Side-chain preferences of a nanobody designed against a DUF1364 family protein

The target is a small protein of the DUF1364 family. Its site combines a cysteine-containing loop with neighbouring helices, where hydrophobic side chains lie among charged ones.

The target sequence is: MAIYRSKKWLAAVGQIERCVLCGAWGTQVAHRNEGKGMGLKTDDCATAALCVCCHESIDNGNKLNREERRHLMDRAIVLTVIEVARRGLVVPA

The binder is a nanobody, which starts as: QVQLQESGGGLVQAGGSLRLSCTTSGFTVDILILSWFRQAPGEEREFVGEIHALSGKTRYADSVKGRFTISRDNAKNTFYLQMNSLKTEDTAVYYCARNRVSVRDGRLIFTLDPWGQGTQVTVSS

Here is the predicted structure of the unmutated complex.
């Protein structure tokens, strides 16, 4: 199964200005890393708009166990998809 | 499912110090921003400061900057507001609240929910 790549999807996520987890101004596009064990990015649709603090804590933080990082990241992806869809930034084909 | 409870309020003389606690329970991984507010009689609630639970970064209202410090314990179930150099203007009920993104009518909004029940701080001259 090919990895889903979409510059349009990443650009849409990049338009979300506030962290979908904590509301802080200034975001990065963060890929879900669960499900890939070889350093490859996951599908571009499995991304979230996160501030630096949340992104680093989920990817590399030692304050959270694996299940907590997975929970926060998956919640962030869901909230990001809602925002992308509600703002009409990407539409189903 | 997240619950917050303040404690540590009381009467203190101007120039003194007091430490408030916000004890958390329930699904506390969802507490990413913990904010402190205060409300003096007849006034609206005023932002005091907040801490990002993961990074430990803090920010404060100008009126308390340099005098108040927010921190979190090692067990991660209690947040503190250390108040130094207290002034009579600091007299208020102090509240802690979780600040989070939620969904309302299919839209993302930022809400302070839940709130603690509040603890009274009285600074006498």
């Amino acid at each position: 199964m090919a990895i889903y790549r979409s510059k349009k999807w990443l650009a849409a996520v990049g338009q979300i200005e506030r962290c979908v987890l904590c509301g802080a101004w200034g975001t990065q596009v963060a890929h879900r890393n669960e499900g890939k064990g070889m350093g490859l990015k996951t599908d571009d649709c499995a991304t979230a708009a996160l501030c630096v603090c949340c992104h680093e804590s989920i990817d590399n933080g030692n304050k959270l166990n694996r299940e907590e990082r997975r929970h926060l990241m998956d919640r962030a992806i869901v909230l990001t998809v809602i925002e992308v869809a509600r703002r009409g930034l990407v539409v189903p084909a | 499912q997240v619950q917050l409870q303040e404690s540590g309020g009381g009467l203190v003389q101007a120039g003194g110090s007091l430490r408030l606690s916000c004890t958390t329970s329930g699904f506390t991984v969802d507490i990413l921003i913990l904010s402190w507010f205060r409300q003096a009689p007849g006034e609206e609630r005023e932002f005091v400061g907040e801490i990002h639970a993961l990074s430990g970064k803090t920010r404060y209202a100008d009126s308390v900057k340099g005098r108040f410090t927010i921190s979190r314990d090692n067990a991660k179930n209690t947040f503190y507001l250390q108040m130094n150099s207290l002034k009579t203007e600091d007299t208020a009920v102090y509240y802690c609240a979780r600040n989070r993104v939620s969904v309302r009518d299919g839209r993302l909004i930022f809400t302070l929910d839940p709130w603690g029940q509040g603890t009274q701080v009285t600074v006498s001259s």

All structures and effects on binding described here are computed predictions, not laboratory measurements. Residues are numbered sequentially along each chain, without an antibody numbering scheme.

Initially, the binder's CDR1 meets target L21, C22, E68, H71 and L72, while CDR2 lies around target C53, S57 and L64. CDR3 spans the target's R18–G23 loop and the helix bearing R75, L79, E83 and R86. Each step applies mutations to the working design, meaning the best binder so far.

Step 1, I33M/V103I, gives a better predicted binder. In CDR3, V103 only grazes target L79 and I82, whereas isoleucine, one carbon larger, packs against both and plausibly fills this hydrophobic patch more fully. In CDR1, M33 keeps its predecessor's contact with target C22, although binder H52 loses its own. Either mutation could supply the gain, and both enter the working design.

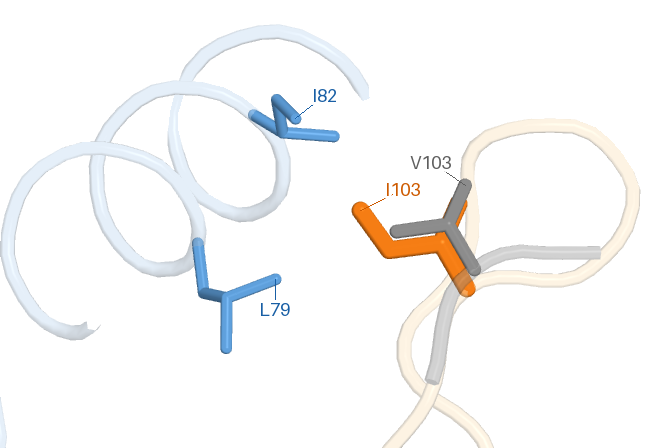
V103I beside target L79 and I82, with the old side chain gray, the new one orange and target residues blue. These views use one predicted model apiece and draw its polar contacts as dashes; the text counts only contacts that most of the models share.

Step 2, D105W/L108Q, is predicted to impair binding severely. In the working design, CDR3 residue D105 makes a backbone hydrogen bond to target R86, and L108 rests on target L79 and E83. The variant cannot be placed reliably and is discarded. A polar amide may be a poor substitute for leucine, or the bulky tryptophan may disturb the loop.

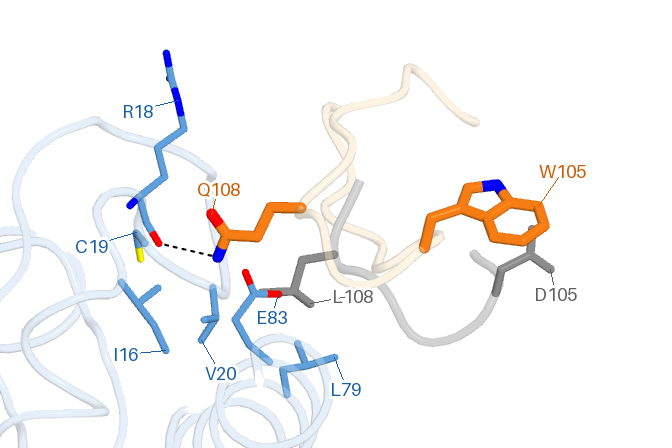
L108Q and D105W, with target residues including V20, L79 and E83.

With V101L/L108K in step 3, the modelled interface deteriorates sharply. Binder V101 in CDR3 normally fits against target V20, L21 and C22 while its backbone bonds to R75. Leucine may be too large there, and lysine brings a charge toward target L79. Without a dependable pose, both explanations remain conjecture, and neither mutation is kept.

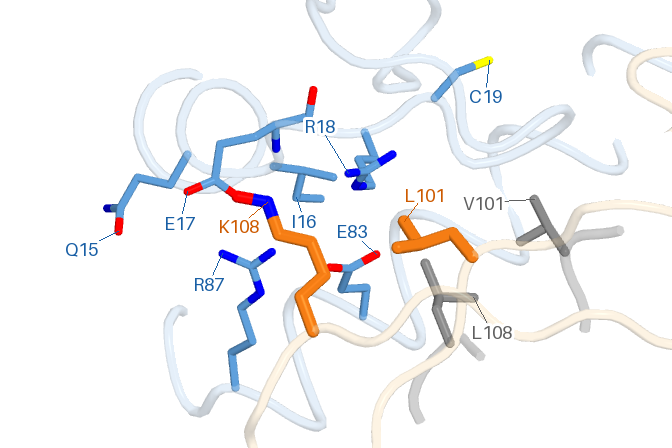
V101L and L108K, shown with target residues including R18, E83 and R87.

Step 4 introduces L32F/L108R and yields a much poorer predicted binder, which is set aside. L32 in CDR1 had bridged target L21 and L72, a space that may not admit a ring. Arginine at 108 replaces the hydrophobic partner of target L79 with a positive charge near an arginine-rich helix. The new contacts are too uncertain to describe.

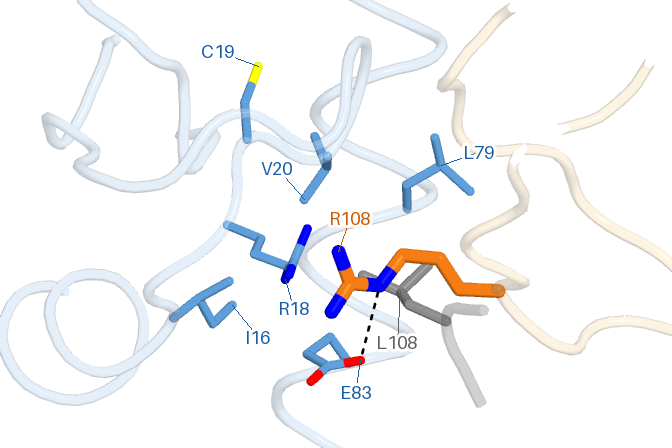
L108R with target I16, R18, C19, V20, L79 and E83.

V29L/F110K, in step 5, is far inferior by the score. The binder shifts, and residue 29 in CDR1 exchanges target L72 for H71 while retaining E68. In CDR3, F110 had lain against target R18 and G23, but lysine finds no stable partner, perhaps because it lacks a flat face and repels the arginine. Binder D30 gains a salt bridge to target R75, yet binder V101 leaves target V20 and L21. The working design stands.

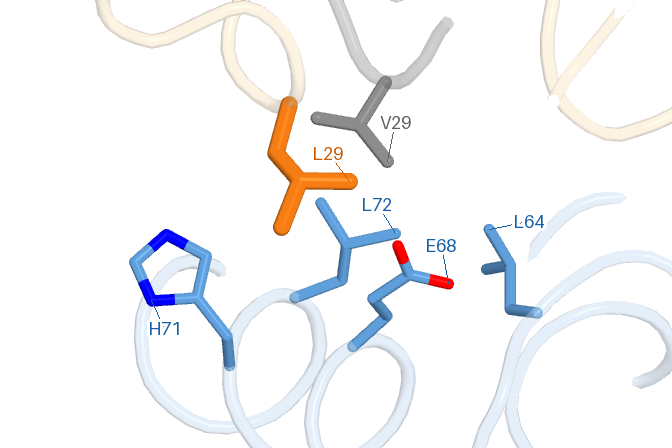
V29L among target L64, E68, H71 and L72.

In step 6, K57R/G106P is predicted to impair binding greatly and is dropped. Beforehand, K57 in CDR2 touches target C53, and the backbone of G106 in CDR3 bonds to target R86. No trustworthy pose emerges afterwards. Proline may forbid a turn that glycine allows, although the arginine cannot be excluded as a cause.

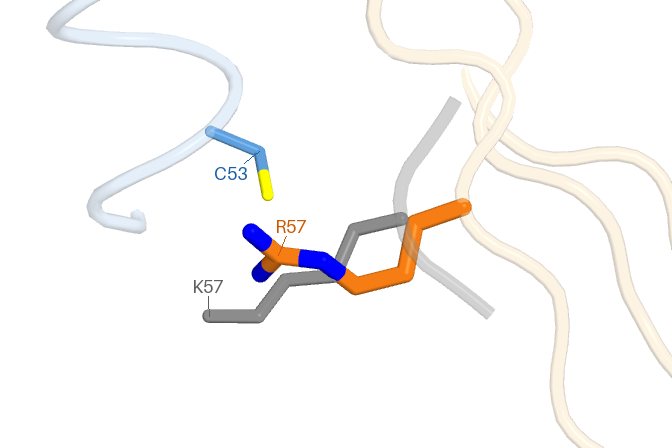
K57R beside target C53.

Step 7, K57V/F110Y, leaves predicted binding essentially unchanged. Valine takes over the lysine's contact with target C53, and tyrosine lies on target R18 and G23 as phenylalanine did. This suggests that the charge at 57 is dispensable and that position 110 has room for a hydroxyl. With no clear gain, the pair is not adopted.

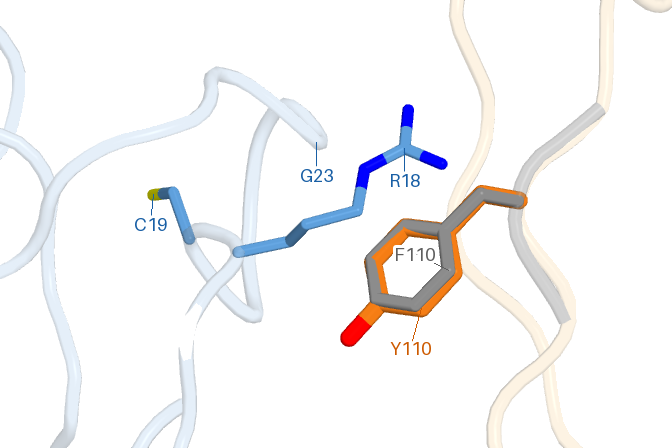
F110Y with target R18, C19 and G23.

The CDR2 pair H52Y/S55I makes a much poorer predicted binder in step 8. Binder H52 had packed against target C53 and C54, with binder S55 also on C53. Both replacements are larger, so crowding is a reasonable guess, but the variant's position is unresolved. The earlier residues stay.

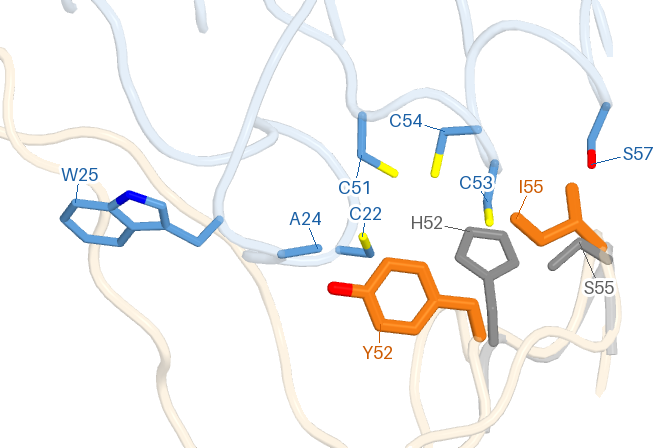
H52Y and S55I laid onto the earlier design's pose, near target C22, C53, C54 and S57.

Step 9 tests K57Y/L108Y, and the modelled interface deteriorates severely. Rigid rings replace the flexible chain on target C53 and the leucine on target L79 and E83. They may fit these surfaces badly, though no reliable complex is available to show how. Neither is retained.

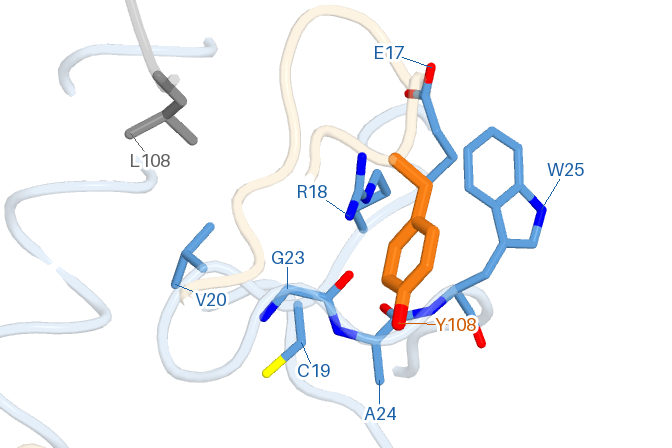
L108Y laid onto the earlier design's pose, with target residues including R18, V20 and W25.

Step 10, S55A/F110Y, is predicted to improve binding. The partners stay the same: target C53 for residue 55, and target R18 and G23 for residue 110. Alanine may suit the fairly nonpolar cysteine better than serine does. The neutral result with F110Y in step 7 points toward S55A, but K57V could have masked a benefit there. Both mutations join the working design.

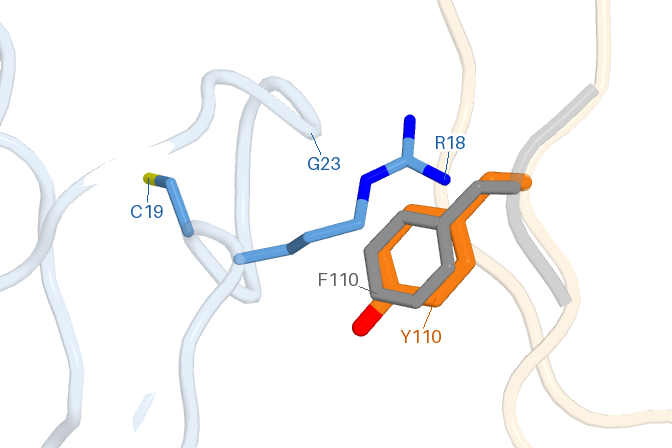
F110Y against target R18, C19 and G23.

In step 11, H52F/R107Q is far inferior by the score and is rejected. Glutamine removes a CDR3 positive charge close to target R86, which might relieve repulsion, but R107 also packs against that residue. Phenylalanine replaces the smaller, polar histidine ring on target C53 and C54. The binder has no convincing placement, as with tyrosine at 52, hinting that larger rings fit poorly there.

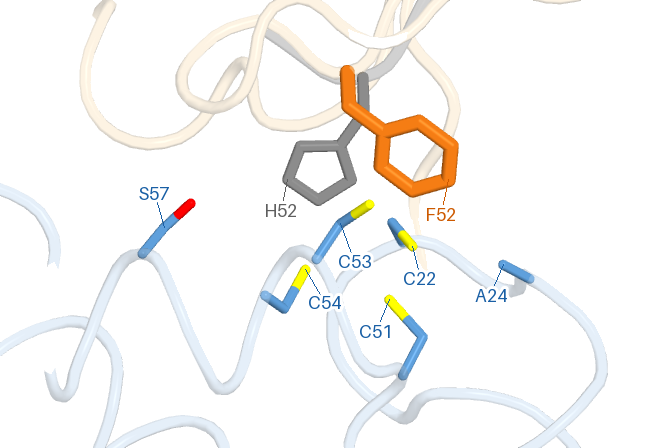
H52F with target residues including C22, C53 and C54.

Step 12, M33I/I103V, reverses the first step and gives a poorer predicted binder. Residue 33 still touches target C22, but valine at 103 keeps only target I82 and loses L79. Binder V101 picks up L79, apparently without compensating. This again suggests that reach at 103 matters, and M33 and I103 remain.

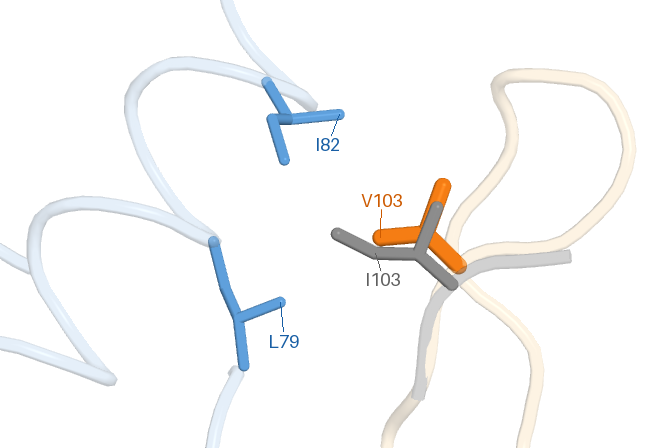
I103V beside target L79 and I82.

Under S102N/L108N in step 13, the modelled interface deteriorates greatly. Residue 102 in CDR3 loses its faint contact with target R75, and N108 merely brushes target R18 and E83, leaving L79. The backbone bonds from binder V101 to target R75 and from binder G106 to target R86 also disappear. Leucine may therefore help seat the whole loop, and the pair is not kept.

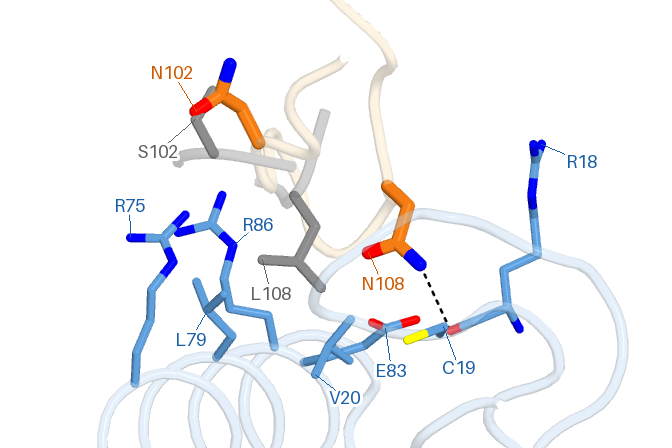
L108N and S102N, with target residues including R18, R75, L79 and E83.

Step 14, D30E/I103L, is about equal to the working design by the score. Leucine covers target L79 and I82 as isoleucine does, while glutamate in CDR1 loses the hydrogen bond that D30 makes to target H71. Unless the effects cancel, neither that bond nor the branching at 103 seems critical. D30 and I103 stay in place.

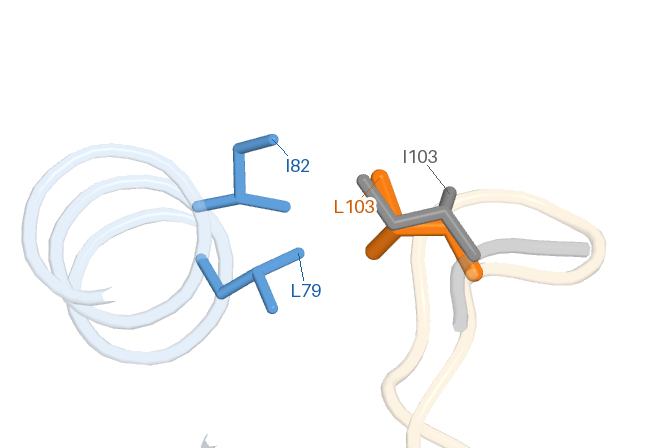
I103L beside target L79 and I82.

M33Y/R107Y, in step 15, is predicted to impair binding heavily. Y33 still meets target C22, whereas Y107 gives up the arginine's packing on target R86 and finds no lasting replacement. These modest contact changes do not explain so large a decline. The working design is unchanged.

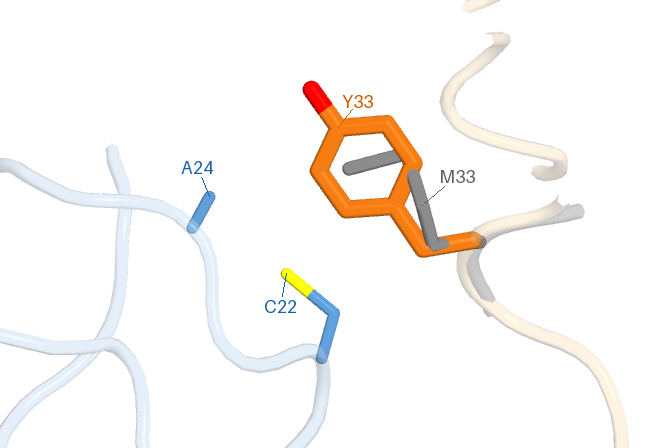
M33Y with target C22 and A24.

Step 16 brings K57I/V101Y, a much poorer predicted binder. Tyrosine lies on target C22 and G23, giving up the valine's contacts with V20 and L21 and its backbone bond to R75. Binder I57 scarcely reaches target C53. Binder L32, H52 and I103 also lose target L72, C53 and L79, respectively, as though the large ring were propping the surfaces apart. Both mutations are discarded.

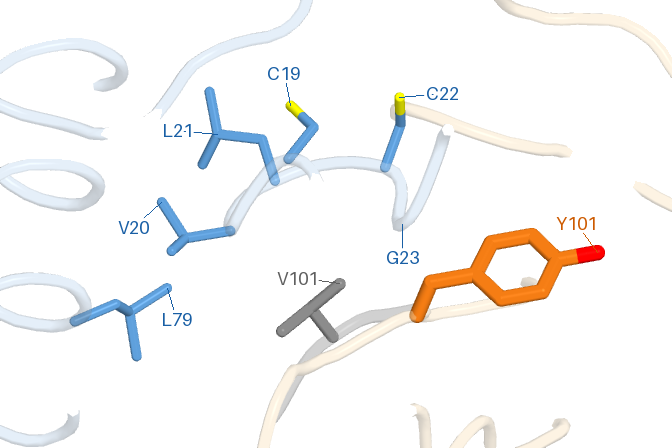
V101Y with target C19 through G23 and L79.

In step 17, L108F/Y110W is inferior by the score. Tryptophan keeps target R18 and G23 and adds a hydrogen bond to the backbone of C22, but F108 moves from target L79 and E83 to R18. The pose shifts, separating binder H52 and K57 from target C53 and binder V101 from target V20. The added bulk seems to cost more than the new bond supplies, and the pair is not adopted.

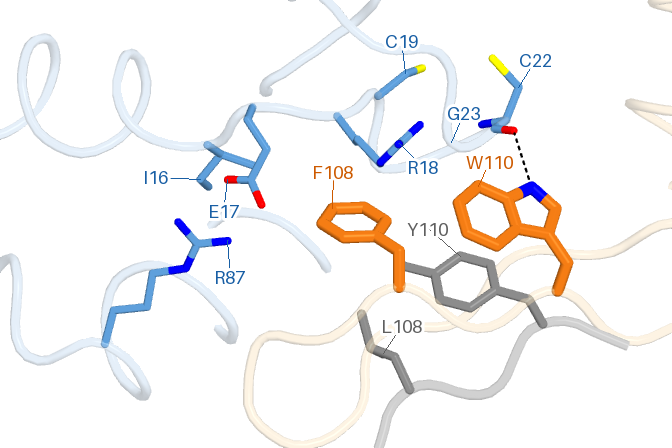
L108F and Y110W, with the old binder laid onto the new pose, near target R18, C22, G23 and R87.

With N99M/I109V in step 18, the modelled interface improves. In CDR3, N99 hardly reaches target C22, whereas the longer, nonpolar methionine packs against it. Residue 109 has no persistent target contact before or after, so any effect is probably indirect. Binder H52 regains target C22, L108 adds a backbone hydrogen bond to target E83, and Y110 bonds to the backbone of target R18. Both mutations are carried forward, with their separate contributions unresolved.

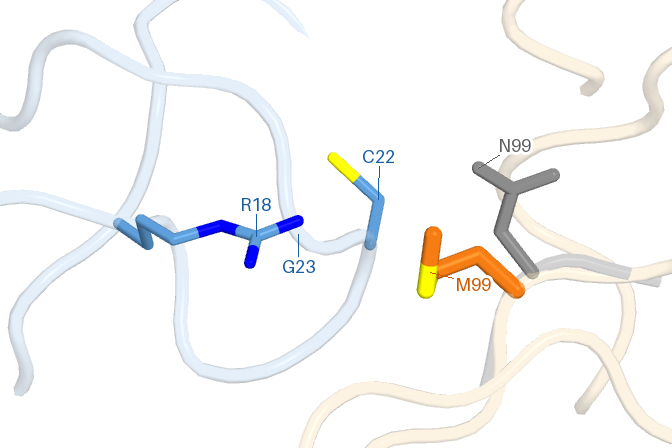
N99M with target R18, C22 and G23.

The best design overall carries I33M/S55A/N99M/V103I/I109V/F110Y. It is a far better predicted binder than the starting nanobody, and its interface is modelled with confidence.

Its sequence is: QVQLQESGGGLVQAGGSLRLSCTTSGFTVDILMLSWFRQAPGEEREFVGEIHALAGKTRYADSVKGRFTISRDNAKNTFYLQMNSLKTEDTAVYYCARMRVSIRDGRLVYTLDPWGQGTQVTVSS

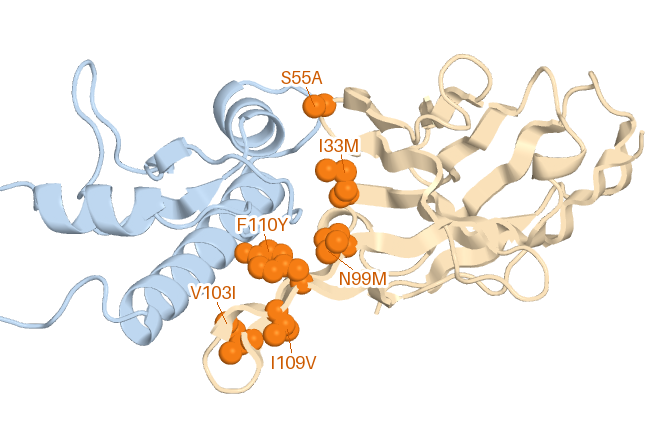
The final complex, with the target pale blue, the binder pale orange and side chains that differ from the start as orange spheres.

Because every step changes two residues, the preferences of single positions are inferences. The predictions favor a CDR3 that lays aliphatic side chains across target V20, L21, L79 and I82: a compact valine at 101, isoleucine or leucine at 103, and leucine at 108. Every variant that replaces L108, whether with a polar, charged or aromatic residue, is a poorer predicted binder. Against target R18 and G23, they favor phenylalanine or tyrosine at binder position 110, with tyrosine also able to hydrogen bond to the target backbone.

Around target C22, C53 and C54, the favored binder has flexible methionines at 33 and 99, histidine at 52 and a small residue such as alanine at 55. It retains V29 and L32 against target L72, while positions 30 and 57 appear to tolerate some change. The predictions argue against larger side chains at binder positions 52 and 101, lysine at 110 and proline at 106, and they give no support to replacing R107 merely because it lies near a like charge. Overall, they favor modest gains in nonpolar packing that preserve the pose over the addition of bulky rings.